Side-chain changes in a minibinder against a glyoxalase-like protein

The target is a putative enzyme related to lactoylglutathione lyase, from Actinomycetes, or possibly one domain of it: MNVFIPVEDVGKAIEFYGLPVRFRDGDRFALLEGGIGLAGPDEHLTGSTAVCLKTEDLARAVQDLLDRGGALVRGPEAGPHETRAVLRDPSGNLFVLYSPGGSR

The starting design is a minibinder of 78 residues: SKEIDRLIRAVDDAQNELIRVMEVVSKKANGLIDFFKGISPSLEQQARQALMGFRMPSMNHMQTLDDIKDELRAIRDQ

The two are predicted to dock like this:
């Protein structure tokens, strides 16, 4: 997943974006072609659209970014399939860092 | 007809909103590209990939909407 988009209605958002659906979990979430994740009200990780980035060492990546002017907004915390954190860059943009497979 | 013109306008409105979303994503991704520069080449590359992964399918959808408008114009003119 490359972009996380919180939406009010997943079905209407699918119709608006008009992209092939790769995976859908009812009204909770849909993954579209291009790595576009549409999250319904129960699955809002952020309050706004956020870029999602993968790291193999979440704790180190978070610390490196904090040292360079980033801000930690949420986490690190466990998700369904990953460990994740929400950060802001120095301009205030929210983004998500995640480390997949943390539950081996 | 007036109804067909209304449909064309609705497609225009959807295209404009999609453009606005693409601009938001582009601004966020470019900000992250700049932030990660000199910190993490891996995160920088991923931010570039997120931008491209969003823009390409969205531009394809814009073309589909353009084609729909052309079809509606053809119906209106017949």
């Amino acid at each position: 997943m490359n972009v996380f988009i919180p939406v009010e209605d997943v079905g209407k958002a699918i119709e608006f974006y008009g992209l092939p659906v790769r995976f859908r979990d009812g009204d909770r979430f849909a993954l579209l072609e291009g790595g576009i994740g549409l999250a319904g009200p129960d699955e809002h990780l952020t309050g706004s659209t956020a870029v999602c980035l993968k790291t193999e060492d979440l704790a180190r990546a978070v610390q490196d970014l904090l040292d360079r002017g980033g801000a930690l907004v949420r986490g690190p915390e466990a998700g369904p399939h990953e460990t994740r954190a929400v950060l802001r860059d120095p301009s205030g943009n929210l983004f998500v860092l995640y480390s997949p497979g943390g539950s081996r | 007809s007036k109804e067909i013109d209304r449909l064309i306008r609705a497609v225009d409105d959807a295209q404009n909103e999609l453009i606005r979303v693409m601009e938001v994503v582009s601004k966020k991704a470019n900000g992250l590209i700049d932030f990660f520069k000199g910190i993490s080449p891996s995160l920088e590359q991923q931010a570039r990939q997120a931008l491209m992964g969003f823009r390409m399918p969205s531009m394809n959808h814009m073309q589909t909407l353009d084609d729909i408008k052309d079809e509606l114009r053809a119906i209106r003119d017949q």

The site is a largely nonpolar surface. Target strands supply V3, I5, I36, V51, L53, F95 and L97, while target helices add F16 and Y17 on one side and L65 and R68 on the other. The binder covers this surface with two helices and the loop between them. All structures and binding outcomes described here are computational estimates, and none has been measured. Each candidate is made from the baseline, the best design so far, and compared with it.

The first candidate changes F to Y at position 54, and predicted binding is much weaker. In the starting design, this second-helix phenylalanine rests against target V3, Y17 and I36. The tyrosine variant cannot be placed on the target with confidence, so its contacts are unknown. The added hydroxyl may be crowded, or buried without a hydrogen-bonding partner. F54 stays.

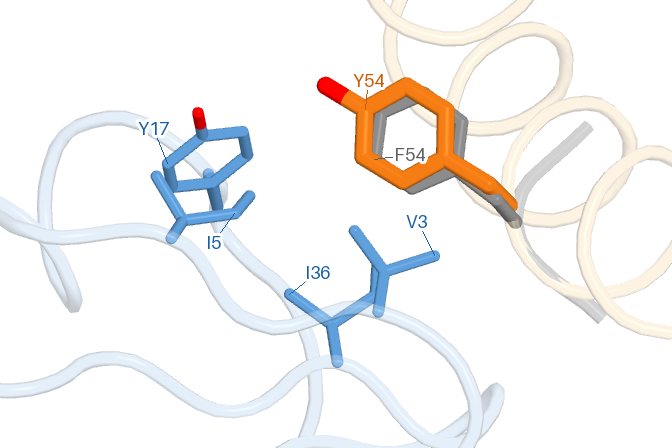
F to Y at position 54, with the old side chain in gray, the new one in orange, and target V3, I5, Y17 and I36 in blue. Only one of the repeated predictions is pictured each time, with dashes for its possible hydrogen bonds; some don't hold up in repeat predictions, and the text doesn't count them.

Changing K to T at position 28, in the first helix, is predicted to be helpful. The lysine lies against target T49 and hydrogen-bonds to its backbone. Threonine touches target V51 instead, and binder V24 takes up the contact with T49, although binder L18, F35 and F54 each give up some packing. A short, branched side chain may fit this strand surface more easily than a long, charged one. This candidate becomes the baseline.

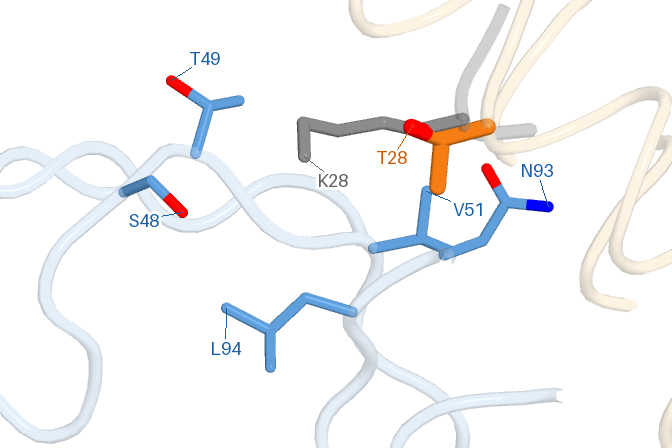
K to T at position 28, near target T49, V51 and N93.

The change of F to H at position 35 is computed to be strongly unfavorable. The phenylalanine, late in the first helix, sits among target L65, R68, D89 and P90, whereas the histidine variant has no reliable bound arrangement. Although some of these neighbors are charged, their side chains also offer carbon surface, which a smaller, more polar ring probably covers poorly. F35 is retained.

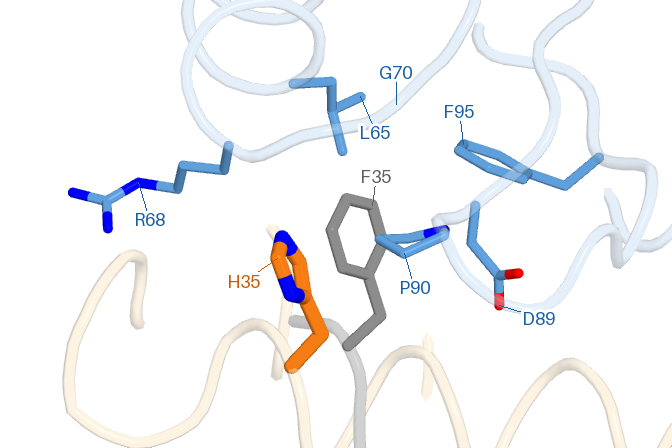
F to H at position 35, among target L65, R68, D89, P90 and F95.

With T to E at position 28, predicted binding falls sharply. Threonine contacts target V51, but with glutamate the placement of the binder becomes uncertain. Length alone is an unlikely cause, since the starting design accommodates lysine here. More plausibly, a negative charge is costly beside the nonpolar V51. The baseline keeps T28.

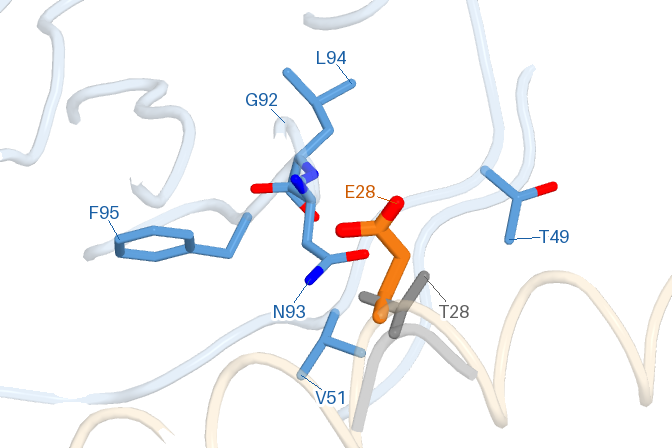
T to E at position 28, with the variant laid onto the earlier design's pose, near target T49, V51 and N93.

Replacing L with Q at position 43 is predicted to be harmful. From the second helix, leucine reaches a hydrophobic cluster of target L53, L65 and L97. Glutamine keeps L53 and forms a hydrogen bond to the backbone of target K54, but leaves L65 and L97. The new bond apparently does not repay the lost packing, and L43 remains.

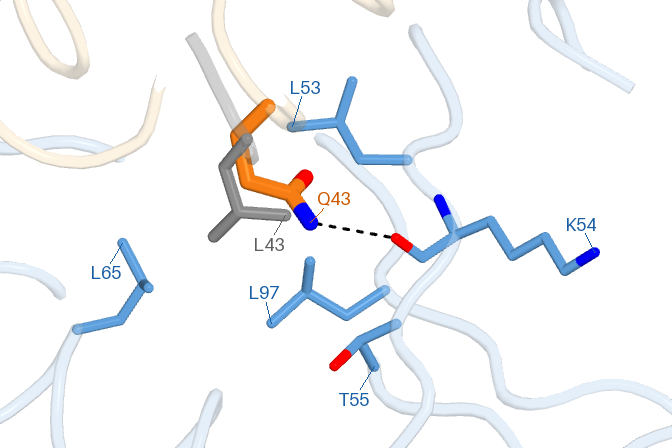
L to Q at position 43, near target L53, K54, L65 and L97.

For H to R at position 61, predicted binding is stronger. In the baseline, this second-helix histidine hydrogen-bonds to the backbone of target Y17 and lies against Y17, G18 and L19. Arginine still leans on Y17 but bonds to the backbones of target E15 and F16. These residues lie at the end of a helix, where exposed carbonyl oxygens are likely to suit a long, positively charged hydrogen-bond donor. Elsewhere, binder L18 regains target F16 and binder T28 loses V51. R61 is carried forward.

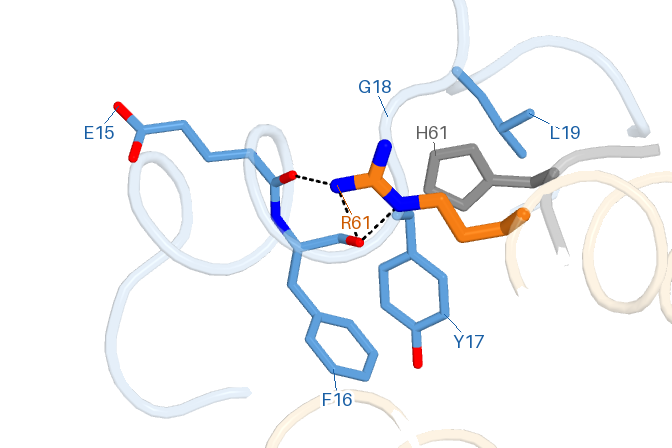
H to R at position 61, beside target E15, F16, Y17, G18 and L19.

The next candidate changes E to Q at position 17 and is computed to be unfavorable. The binder's glutamate, in the first helix, rests on target F16, while glutamine makes no lasting contact. Binder K27 gains a hydrogen bond to target N93 and binder T28 recovers V51. Losing the F16 contact may outweigh these gains, although it is unclear why so similar a side chain lets go. E17 is kept.

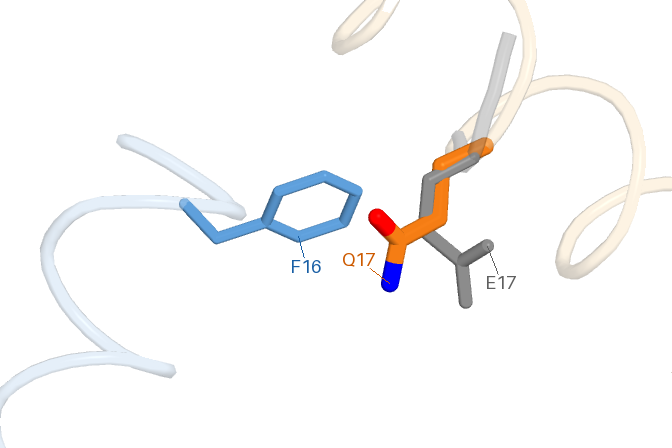
E to Q at position 17, beside target F16.

Changing Q to A at position 46 is predicted to be harmless, with no clear gain. The second-helix glutamine touches target L53 and K54 and hydrogen-bonds to the K54 backbone; alanine retains only L53. Meanwhile, binder E17 and V21 gain contacts and binder L18 and L32 lose some. The hydrogen bond therefore seems dispensable, whether because it contributes little or because these shifts compensate. The baseline retains Q46.

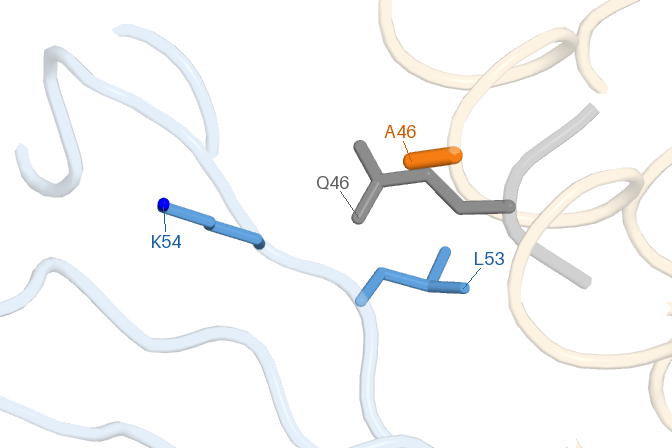
Q to A at position 46, near target L53 and K54.

Predicted binding is far weaker after changing L to M at position 32. This first-helix leucine nestles among target V51, D89, N93 and F95, and the methionine variant yields no trustworthy complex. Since both residues are hydrophobic, the result suggests that shape matters: leucine's compact fork may fill the space in a way that a longer, flexible chain cannot. L32 stays.

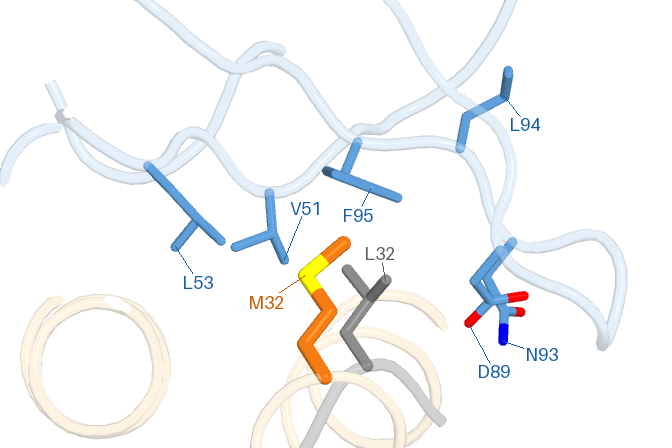
L to M at position 32, among target V51, L53, D89, N93 and F95.

The change of A to E at position 29 is predicted to be very harmful. This first-helix alanine only grazes target V51, and glutamate finds no stable partner. Contacts shift around it: binder T28, F35 and I39 gain packing, while L18 and L32 lose some. These shifts do not explain so large a loss, though there may be little room for a larger, charged group facing the target strand. A29 is retained.

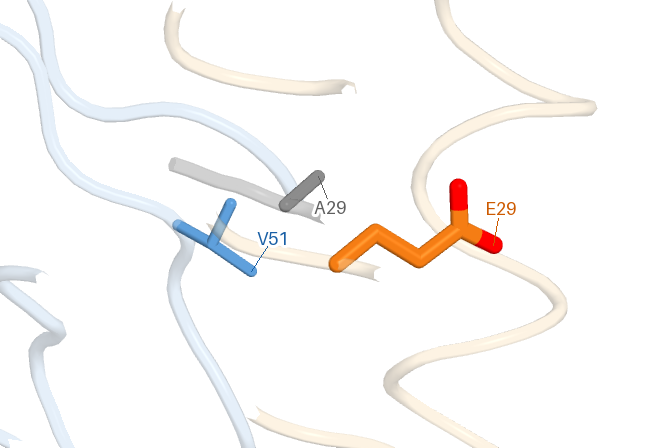
A to E at position 29, near target V51.

Exchanging I for R at position 39, in the binder's connecting loop, weakens predicted binding. Isoleucine lies against target R68. Arginine does too, but brings a second positive charge close to it, and repulsion is a likely cost. Binder L32 and F35 also lose touch with target D89, although binder K27 and T28 gain contacts with target N93. The baseline keeps I39.

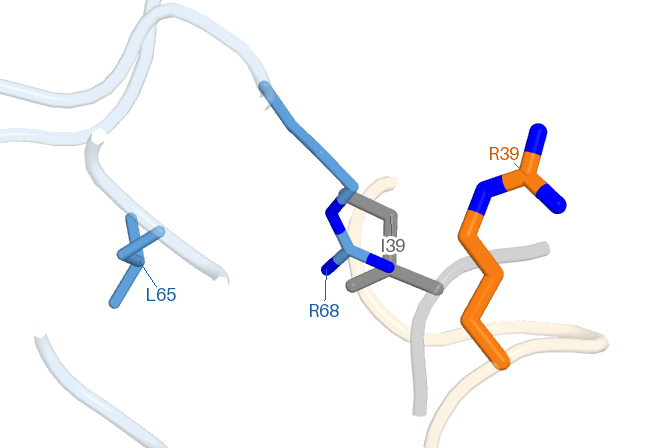
I to R at position 39, near target L65 and R68.

Changing F to M at position 35 is computed to be unfavorable. Methionine preserves the contacts with target L65, D89 and P90, but packing against target R68 gives way to a hydrogen bond from the binder's backbone. Neighboring binder L32 also loses target D89 and N93. The penalty is milder than with histidine, which suggests that nonpolar character is the first need here and that a broad, flat ring meets it best. F35 remains.

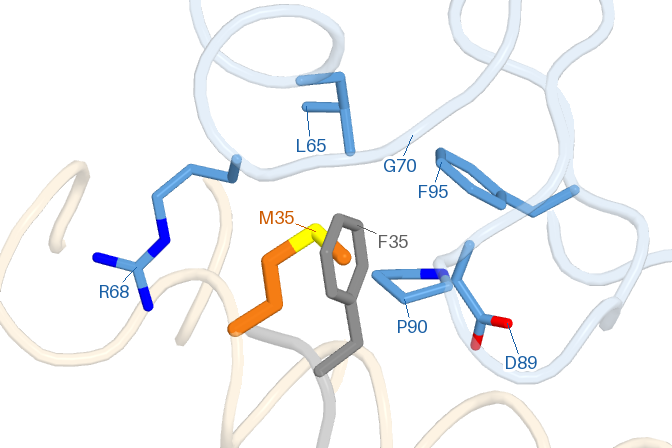
F to M at position 35, among target L65, R68, D89, P90 and F95.

With P to A at position 57, predicted binding is stronger. Both residues touch target L19, and the only contact gained is between binder F54 and target I5. Proline lacks the amide hydrogen needed for regular helical bonding, so alanine may relax the second helix and let F54 settle further into its hydrophobic patch. This candidate becomes the baseline.

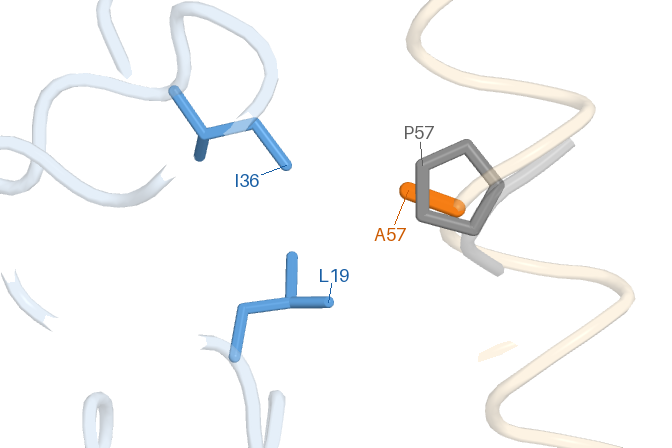
P to A at position 57, near target L19 and I36.

The change of E to Q at position 17, now made with A57 present, leaves predicted binding about the same. This time glutamine keeps the contact with target F16 that glutamate makes. Taken with the earlier result, this suggests that touching F16 matters more than carrying a charge, and shows that one change can fare differently in closely related designs. E17 stays.

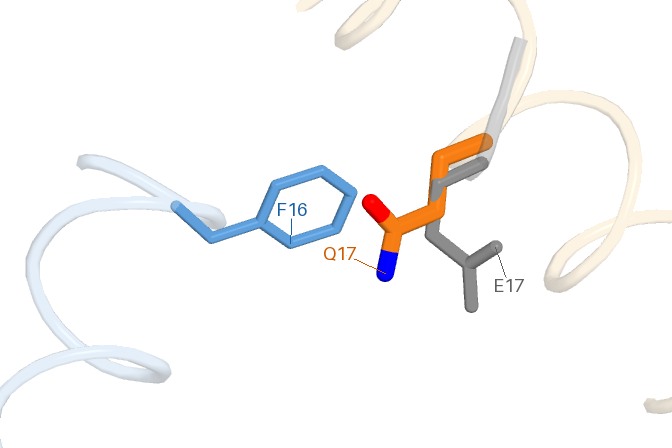
E to Q at position 17, shown with target F16.

Replacing L with R at position 32 is computed to be highly unfavorable. Leucine packs against target V51, D89, N93 and F95, whereas no dependable binding geometry emerges for arginine. A salt bridge to D89 might seem possible, but the long, charged chain would have to fit beside V51 and F95. As with methionine, a poor fit is the likely problem, here perhaps compounded by burying a charge. L32 is kept.

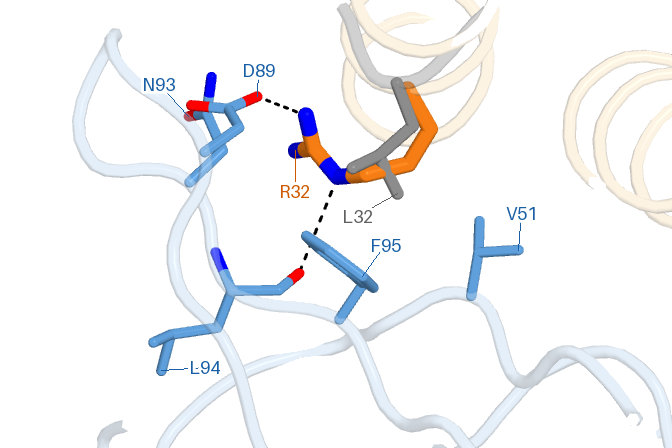
L to R at position 32, among target V51, D89, N93 and F95.

Changing Q to N at position 78 makes no appreciable difference to predicted binding. This is the binder's C-terminal residue, and neither amide makes a persistent contact with the target, so shortening the side chain presumably leaves the interface alone. The baseline retains Q78.

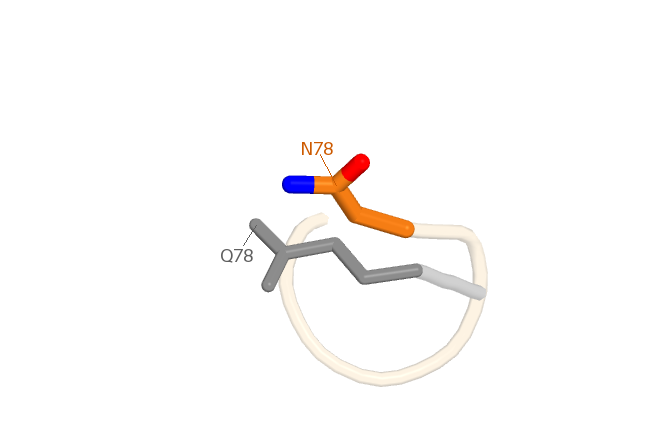
Q to N at position 78, with no target residue close enough to be drawn.

The change of S to Q at position 42 is predicted to be neutral. Although it adjoins binder L43 in the second helix, neither serine nor glutamine engages the target consistently. The position probably faces solvent, where either polar residue is acceptable. S42 remains.

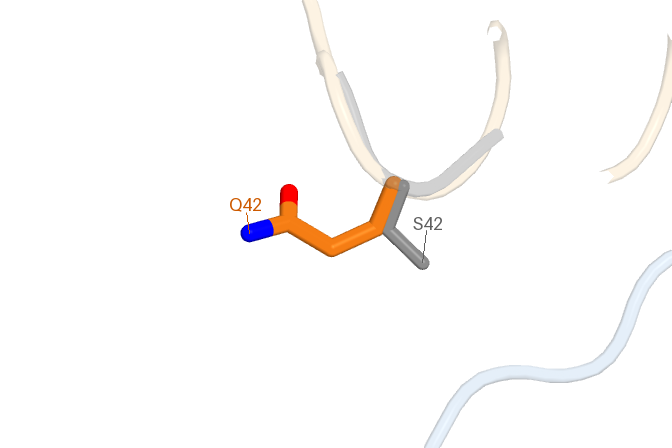
S to Q at position 42, with no target residue near enough to appear.

The best design overall combines K to T at position 28, H to R at position 61 and P to A at position 57. Its modelled interface is confident, and its predicted binding is much stronger than that of the starting design: SKEIDRLIRAVDDAQNELIRVMEVVSKTANGLIDFFKGISPSLEQQARQALMGFRMASMNRMQTLDDIKDELRAIRDQ

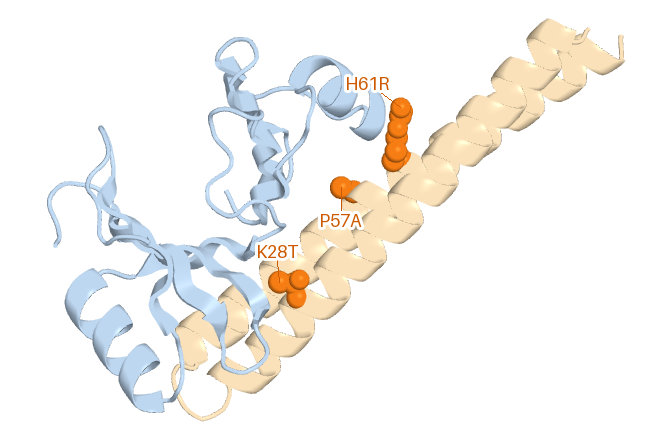
The whole final complex, with the target in pale blue, the binder in pale orange and the side chains that differ from the start as orange spheres.

For this target, the predictions favor a closely fitted hydrophobic core. It consists of binder L32 against target V51 and F95, binder F35 against L65, R68 and P90, binder L43 against L53, L65 and L97, and binder F54 against V3, I5, Y17 and I36. Binder F36 also lies in this core, though it is untested. Polar replacements at 32, 35, 43 and 54 are disfavored, and even methionine is a poor substitute at 32 and 35.

Around the core, the predictions favor arginine at binder position 61 to bond with the backbone of target E15 and F16, alanine over proline at 57, and a side chain at 17 that stays on target F16. Threonine is preferred at 28, although it makes no steady contact in the final complex. Positions 42, 46 and 78 tolerate the changes tried. The predictions argue against glutamate at 28 or 29, near target V51, and against a positive charge at 39, beside target R68.